# An antibody Fv against a HicB family antitoxin

The Fv covers a surface of a bacterial type II HicB family antitoxin where β-strands meet a helix and an adjoining loop. The strands present aromatic rings with charged residues nearby, the helix presents mostly hydrophobic side chains, and the loop offers hydrogen-bonding groups.

Target sequence: MKKVQVIIEKNDDGLWGRIPEYPSVFTYGKTMSEVESNAIIALQLYFEELPLEWNDIEIELLMDLEQFFKINDYINVTKLARRVGINTSLLRQYARGIKYPGVRQVAKIEAGLRDIGEELVKTQLLGRPVRI

Starting Fv: VH: EVQLLESGGGLVQPGGSLRLSCAASGFTINNYMFSWVRQAPGKGLEWVSAINNPVGIIYYADSVKGRFTISRDNSKNTLYLQMNSLRAEDTAVYYCARSLGWGPDTLNLWGRGTLVTVSS VL: QSVLTQPPSVSAAPGQKVTISCSGSSSNTGRFVVSWYQQLPGTAPKLLIYDNNKRRSGIPDRFSGSKSGTSATLGITGLQTGDEADYYCGTLIYSTRTAVFGGGTKLTVL

Here is the predicted structure of the unmutated complex.
Amino acid sequence: MKKVQVIIEKNDDGLWGRIPEYPSVFTYGKTMSEVESNAIIALQLYFEELPLEWNDIEIELLMDLEQFFKINDYINVTKLARRVGINTSLLRQYARGIKYPGVRQVAKIEAGLRDIGEELVKTQLLGRPVRI
Amino acid sequence: EVQLLESGGGLVQPGGSLRLSCAASGFTINNYMFSWVRQAPGKGLEWVSAINNPVGIIYYADSVKGRFTISRDNSKNTLYLQMNSLRAEDTAVYYCARSLGWGPDTLNLWGRGTLVTVSS
Amino acid sequence: QSVLTQPPSVSAAPGQKVTISCSGSSSNTGRFVVSWYQQLPGTAPKLLIYDNNKRRSGIPDRFSGSKSGTSATLGITGLQTGDEADYYCGTLIYSTRTAVFGGGTKLTVL
Repeated sequence: MKKVQVIIEKNDDGLWGRIPEYPSVFTYGKTMSEVESNAIIALQLYFEELPLEWNDIEIELLMDLEQFFKINDYINVTKLARRVGINTSLLRQYARGIKYPGVRQVAKIEAGLRDIGEELVKTQLLGRPVRI
Repeated sequence: EVQLLESGGGLVQPGGSLRLSCAASGFTINNYMFSWVRQAPGKGLEWVSAINNPVGIIYYADSVKGRFTISRDNSKNTLYLQMNSLRAEDTAVYYCARSLGWGPDTLNLWGRGTLVTVSS
Repeated sequence: QSVLTQPPSVSAAPGQKVTISCSGSSSNTGRFVVSWYQQLPGTAPKLLIYDNNKRRSGIPDRFSGSKSGTSATLGITGLQTGDEADYYCGTLIYSTRTAVFGGGTKLTVL
């Protein structure tokens, strides 16, 4: 299993990624899923002269917190900080790229995001209020 | 065998227009990134324009922005460079090239070039 | 002029070694990625080296590339008369995702 890391940034055109291991290879997409599949295509073309088995490549999409909040701009940074238990001023600094979290802070933020995601997956919506 | 073949070069007056074609054979252009690179007589290489064909993202050198337009027609397996408002300094052999992967600086397949001469 | 600086010419005898330098005049450290091209007289350029030091399939191992900071070097050992050509370095401009070439180096084999 070959793991290839792709570092994601948001720009005006959508999402783009660079591949540190293969610096001349880029990927693009409107969604994270498109970025991933396009990375595989670009890598296939990069290795054209030395064939590579596709089912042996795993794409790992990575982003810093500034890019994370640019991509997920519907997330209120202050409210997320409270939910996760991180100082609100500190998380705002991470979101602006002024400071960078350590491994423990990253793990804490990721765990909080995972918990929120699990709650959202369980959500069922009514189109109208239920009345007695 | 895989090839790129440029055509459409020739003599044109300043302010005129030309359309260059780059026909691909032995492969389809759909998933590749392509560039136009030019070389004035006795001079070095100058990168001009690129298109990432599957996503349609297009790049231009500052020297040609607003005057040149890169495009493709996947059904004809052909790339184009529309050159408008031509100047004497645009005189060059124009090469079409395909990238190794989607990197603009890793041009691994080149055509033979087509000469554009801009002169009164 | 080019943002990449190459010597205009180099020469050496058959069988000898030569190096061709490529220096960035301004660049982002850690993002200087170099490719090398050979252009034989009257022909299109050919990619020799990419990603600083990776040799294209079919290129003899007497061609090599290396990089230190914003300086890159193409090395050619065992020079042959058929190596007489113009050599260009090229680099990726990360911020615009575009490319630029050096001014070229004429190699003469005497």

Binder residues carry the prefix VH or VL, unprefixed residues belong to the target, and numbering is sequential along each chain. At the start, VH meets the helix at N38, I41, A42, L45 and Y46 and also reaches S24 and Y28. VL covers E9, W16, R18 and F26 on the strands, P23 and S24 in the loop, and Y46 and E49.

All structures and binding effects described here are computed, and nothing has been measured. Each mutant is built on, and compared with, the best design so far, called the baseline.

## 1. VL R56A

With VL R56A, predicted affinity holds about steady. In CDR-L2, the arginine forms a salt bridge with E49, whereas alanine has no lasting contact. The bridge seems to contribute little, as is common when water competes for both charges. The starting design remains the baseline.

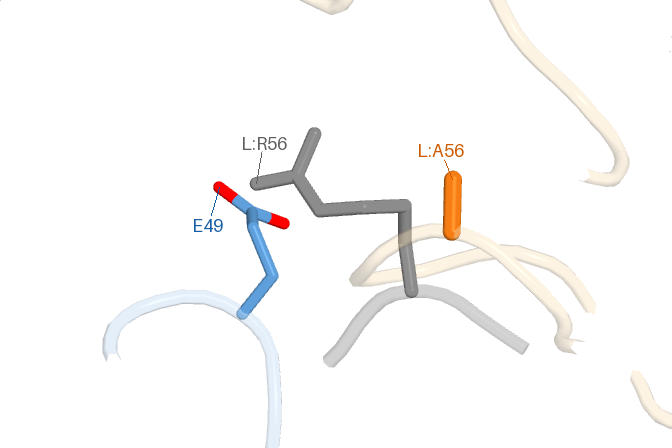
VL R56A beside E49, with the old side chain in gray, the new one in orange and the target in blue. Throughout, dashed lines are the polar contacts of just the one model drawn; the text goes by what most predictions agree on, which may be fewer bonds.

## 2. VH Y32R, R98L and L100I

Together, VH Y32R, VH R98L and VH L100I are expected to hurt. In the baseline, VH Y32 of CDR-H1 rests against L45, while in CDR-H3, VH L100 lies against Y46 and VH R98 grazes E48. The mutant cannot be placed reliably on the target, so its contacts are unknown. Disturbed packing along the helix is plausible, but no single edit can be blamed. All are dropped.

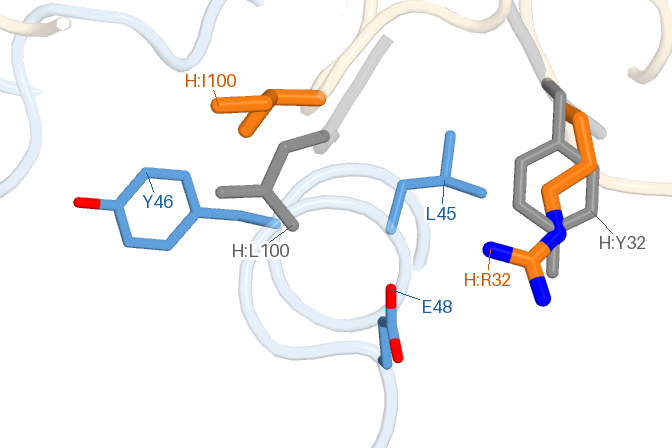
VH L100I and VH Y32R with L45, Y46 and E48.

## 3. VH G101Y

VH G101Y makes predicted affinity fall sharply. This CDR-H3 glycine only brushes A42, L45 and Y46, and the tyrosine mutant has no dependable bound model. Sparse contact need not mean spare room: the loop probably runs too close to the target for a ring, or needs a backbone shape that favors glycine. The glycine stays.

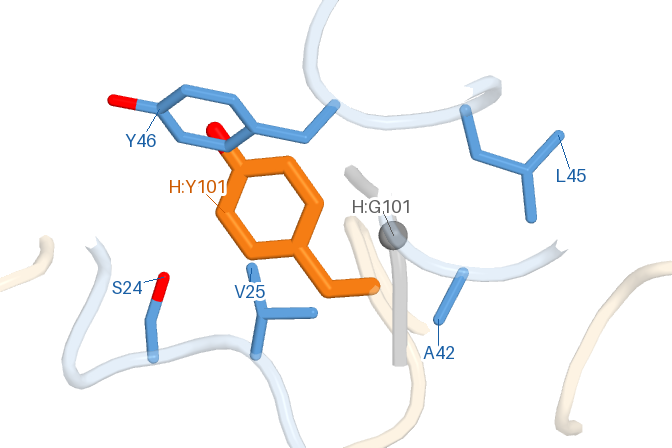
VH G101Y amid S24, V25, A42, L45 and Y46.

## 4. VH P54F

With VH P54F, predicted affinity rises. The CDR-H2 proline makes no persistent contact, but phenylalanine reaches N38 and I41, presumably burying more of the helix. Elsewhere, VH N31 gains contact with L45, and VH G101 forms a backbone-to-backbone hydrogen bond with F26, so better seating of the neighboring loops may be part of the benefit. This mutant becomes the baseline.

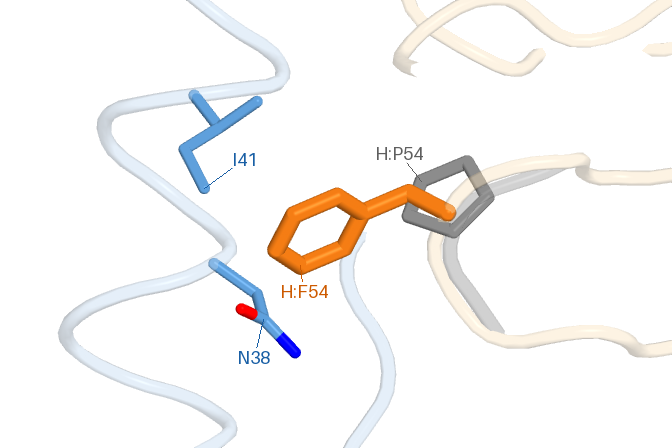
VH P54F beside N38 and I41.

## 5. VH M33V, VH N108D and VL T29I

The mutant combining VH M33V, VH N108D and VL T29I is far inferior by the score. Neither VH M33 in CDR-H1 nor VL T29 in CDR-L1 consistently touches the target, and VH N108 in CDR-H3 merely skims E48. With no trustworthy model of the new complex, the contacts do not explain the loss. Repulsion from E48 or altered loop shapes are possibilities. The baseline stands.

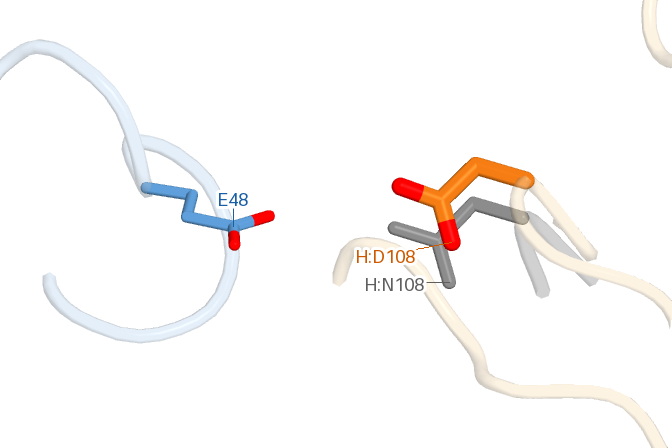
VH N108D near E48.

## 6. VH N31L, Y32K and W102Q

VH N31L, VH Y32K and VH W102Q are jointly expected to hurt badly. All replace residues that cover the helix. In CDR-H1, VH N31 meets I41 and L45, and VH Y32 meets L45. In CDR-H3, VH W102 spans T27, N38, I41, A42 and L45. The mutant's binding geometry is uncertain. Trading broad rings for flexible polar side chains probably weakens this hydrophobic cover, although the individual effects cannot be separated. None of the edits is kept.

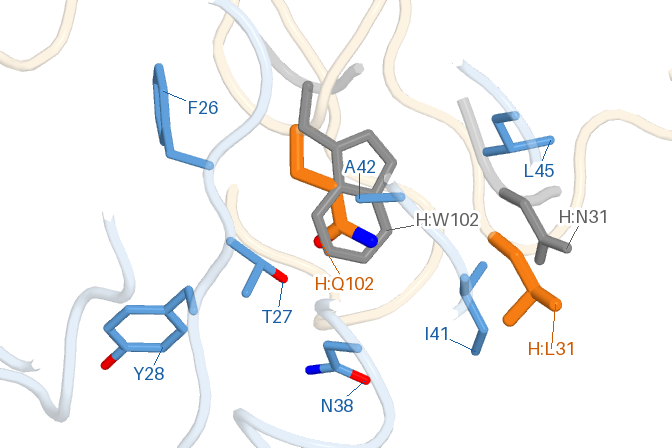
VH W102Q and VH N31L with F26, T27, Y28, N38, I41, A42 and L45.

## 7. VH L100M

VH L100M leaves predicted affinity about level. Methionine preserves this CDR-H3 position's contact with Y46 and extends to E49. Either hydrophobic side chain appears adequate, and the longer reach brings no evident advantage. The baseline keeps leucine.

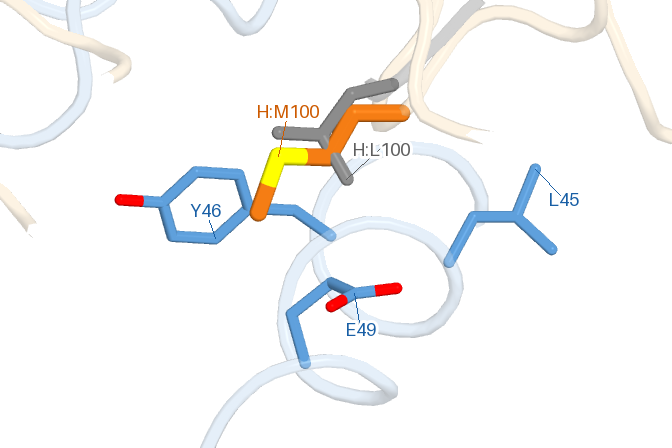
VH L100M alongside L45, Y46 and E49.

## 8. VH Y32S and VL D51N

When VH Y32S is paired with VL D51N, predicted affinity falls steeply. Serine hardly reaches L45, which the tyrosine covers. In CDR-L2, asparagine retains the aspartate's contact with P23 and its hydrogen bonds to S24 and Y46, and adds packing against S24. The missing ring is the more visible explanation, but removing a charge can matter even when hydrogen bonds persist. Both edits are discarded.

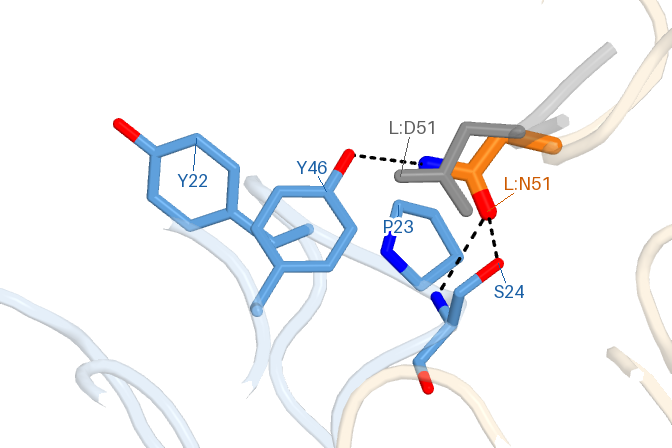
VL D51N with Y22, P23, S24 and Y46.

## 9. VH Y59F, VH D105F and VL R97V

The combination of VH Y59F, VH D105F and VL R97V is superior by the score. VH Y59 in CDR-H2, hydrogen-bonded to Y28 at the start, has no stable contact in the current baseline, and neither does VH D105 in CDR-H3. The new phenylalanines lie against Y28 and F26, respectively. In CDR-L3, valine keeps the arginine's contact with W16.

The surroundings shift too. VH M33 now meets Y28, VH W102 gains a backbone hydrogen bond to Y28, and VL F32 meets R18, while VH N31 loses its packing against I41 and VL Y94 against R18. Nonpolar side chains likely suit the aromatic face of the strands, though the credit belongs to the group. All three edits enter the baseline.

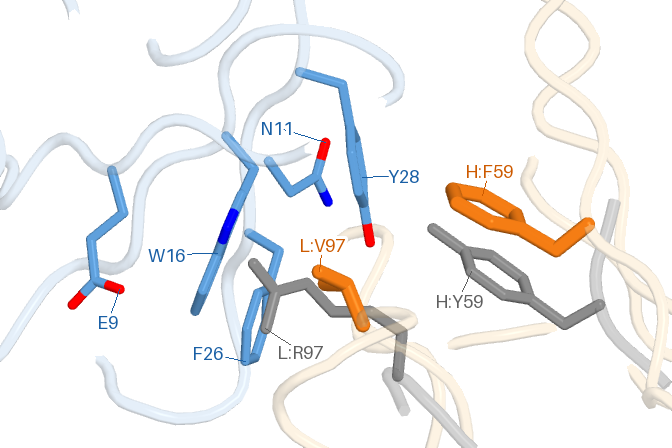
VL R97V and VH Y59F with E9, N11, W16, F26 and Y28.

## 10. VH M33Q and G103S

VH M33Q and VH G103S together are expected to help. Glutamine keeps only a glancing contact with Y28, where methionine packs. Serine in CDR-H3 preserves the glycine's main-chain hydrogen bond with S24 and adds packing against S24 and F26. Contacts also form between VH F54 and N38, VH L100 and S24, and VL V97 and F26. A closer fit around S24 and F26 may account for the gain, but neither edit is tested alone. Both are carried forward.

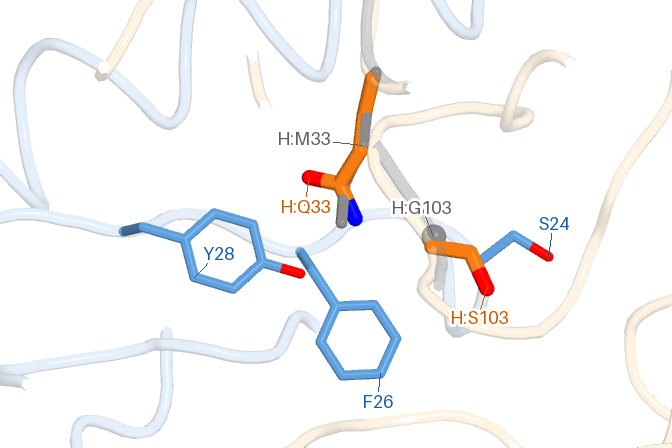
VH G103S and VH M33Q beside S24, F26 and Y28.

## 11. VH N30S and VL Y94E

VH N30S with VL Y94E is roughly equal to the baseline by the score. VH position 30, in CDR-H1, has no regular contact with either side chain. In CDR-L3, glutamate still touches W16, but gives up the tyrosine's packing and hydrogen bond with E9 and puts a like charge near it. The contacts do not explain why this costs so little. The baseline is unchanged.

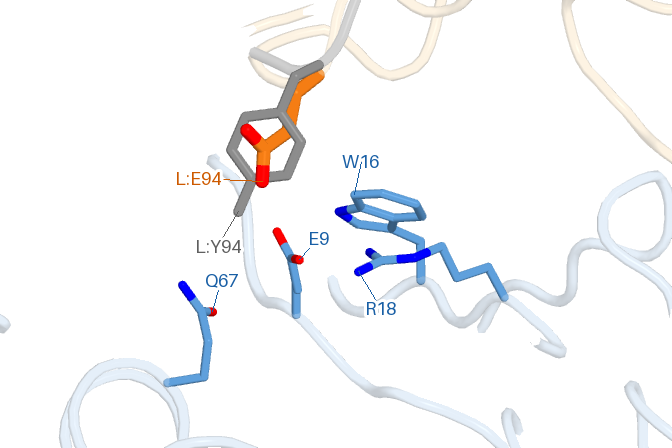
VL Y94E with E9, W16, R18 and Q67.

## 12. VH F54L

VH F54L is expected to make little difference. Leucine keeps the contact with I41 and loses the one with N38. Since proline is inferior here and leucine is comparable, a hydrophobic side chain that reaches I41 seems to matter more than aromaticity. Phenylalanine is retained.

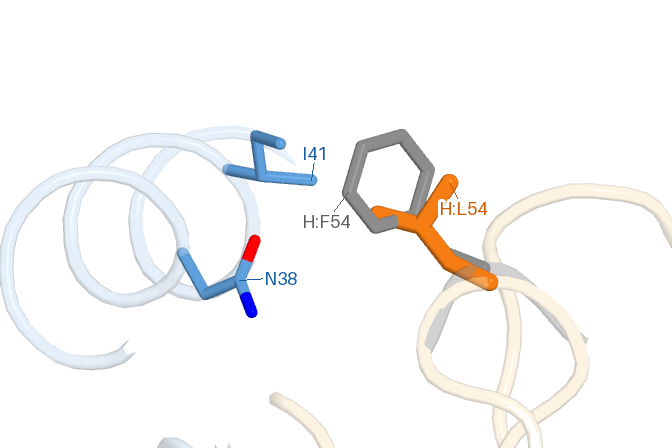
VH F54L next to N38 and I41.

## 13. VH F59Y and VL F32L

After VH F59Y and VL F32L, predicted affinity is about the same. Tyrosine lies against Y28 as phenylalanine does, while the CDR-L1 leucine loses the old ring's contact with R18. VL Y94 exchanges its E9 contacts for packing against R18, and VH N31 leaves L45. These peripheral contacts appear adaptable, although opposing effects could be canceling. Neither edit is adopted.

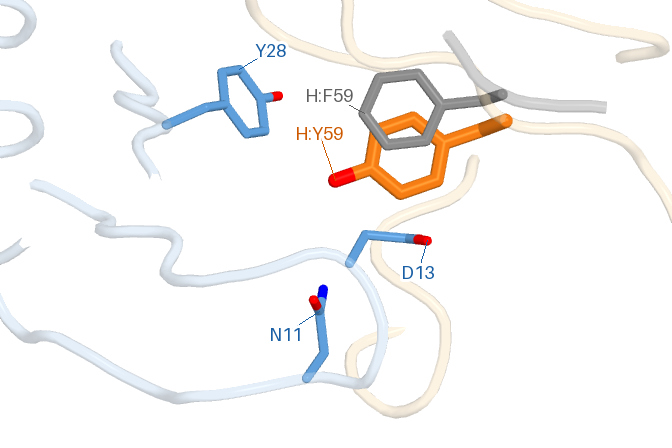
VH F59Y with N11, D13 and Y28.

## 14. VH Q33M, VH N53S and VL V97R

With VH Q33M, VH N53S and VL V97R, predicted affinity falls. Methionine restores packing against Y28, and VH position 53 in CDR-H2 still lacks a lasting contact. Arginine keeps W16 and gains a salt bridge with E9, but loses the valine's contact with F26. At S24, both the packing of VH L100 and the backbone hydrogen bond of VH S103 disappear. These losses may outweigh the gains, though the responsible edit is not isolated. The mutant is set aside.

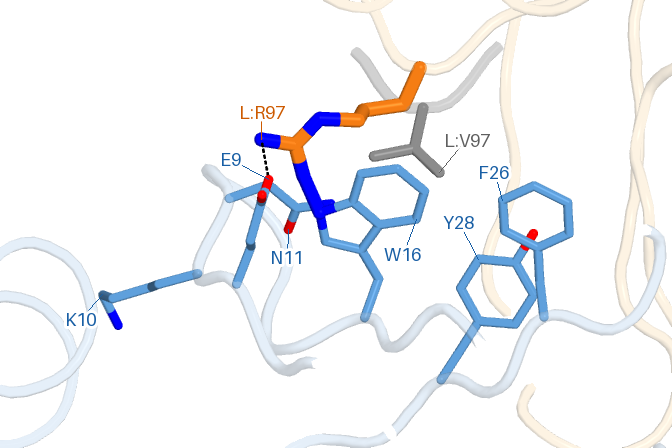
VL V97R among E9, K10, N11, W16, F26 and Y28.

## The resulting design

The best design is mutant 10, far superior to the start by the score and with a confidently modelled interface. It carries VH M33Q, VH P54F, VH Y59F, VH G103S, VH D105F and VL R97V.

Final Fv: VH: EVQLLESGGGLVQPGGSLRLSCAASGFTINNYQFSWVRQAPGKGLEWVSAINNFVGIIFYADSVKGRFTISRDNSKNTLYLQMNSLRAEDTAVYYCARSLGWSPFTLNLWGRGTLVTVSS VL: QSVLTQPPSVSAAPGQKVTISCSGSSSNTGRFVVSWYQQLPGTAPKLLIYDNNKRRSGIPDRFSGSKSGTSATLGITGLQTGDEADYYCGTLIYSTVTAVFGGGTKLTVL

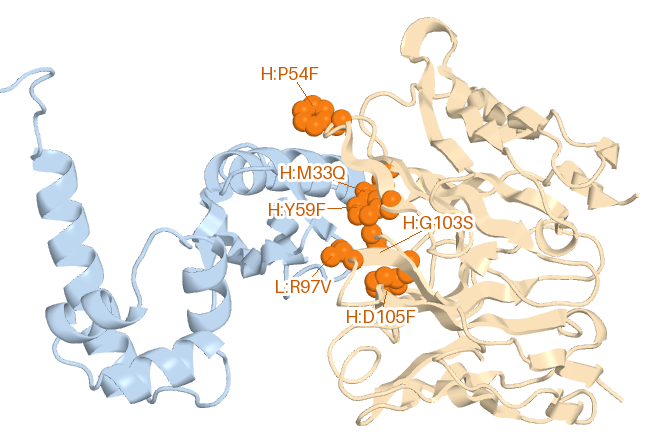
The whole final complex, with the target in pale blue, the binder in pale orange and side chains that differ from the start as orange spheres.

## What the target wants from a binder

The predictions favor a CDR-H3 that lies along the target from S24 to Y28, held by backbone hydrogen bonds from VH G101, VH W102 and VH S103. The favored arrangement has glycine at VH 101, a small side chain at VH 103, and between them a large aromatic bridging strand and helix.

Around this center, the predictions favor nonpolar cover. On the helix, that means a ring at VH 32 against L45, phenylalanine or leucine at VH 54 against I41, and leucine or methionine at VH 100 against Y46. On the strands, it means aromatics at VH 59 and VH 105 against Y28 and F26, and valine at VL 97 against W16 and F26. VL D51 supplies hydrogen bonds at S24. Of these positions, only VH 54, VH 100 and VH 101 are tested singly, so the other preferences are less certain.

The changes to avoid are bulk at VH 101 and combinations that replace the helix-facing aromatics with polar side chains or loosen CDR-H3 from S24. Salt bridges to E49 or E9 show no clear predicted benefit and are a poor reason to give up close packing.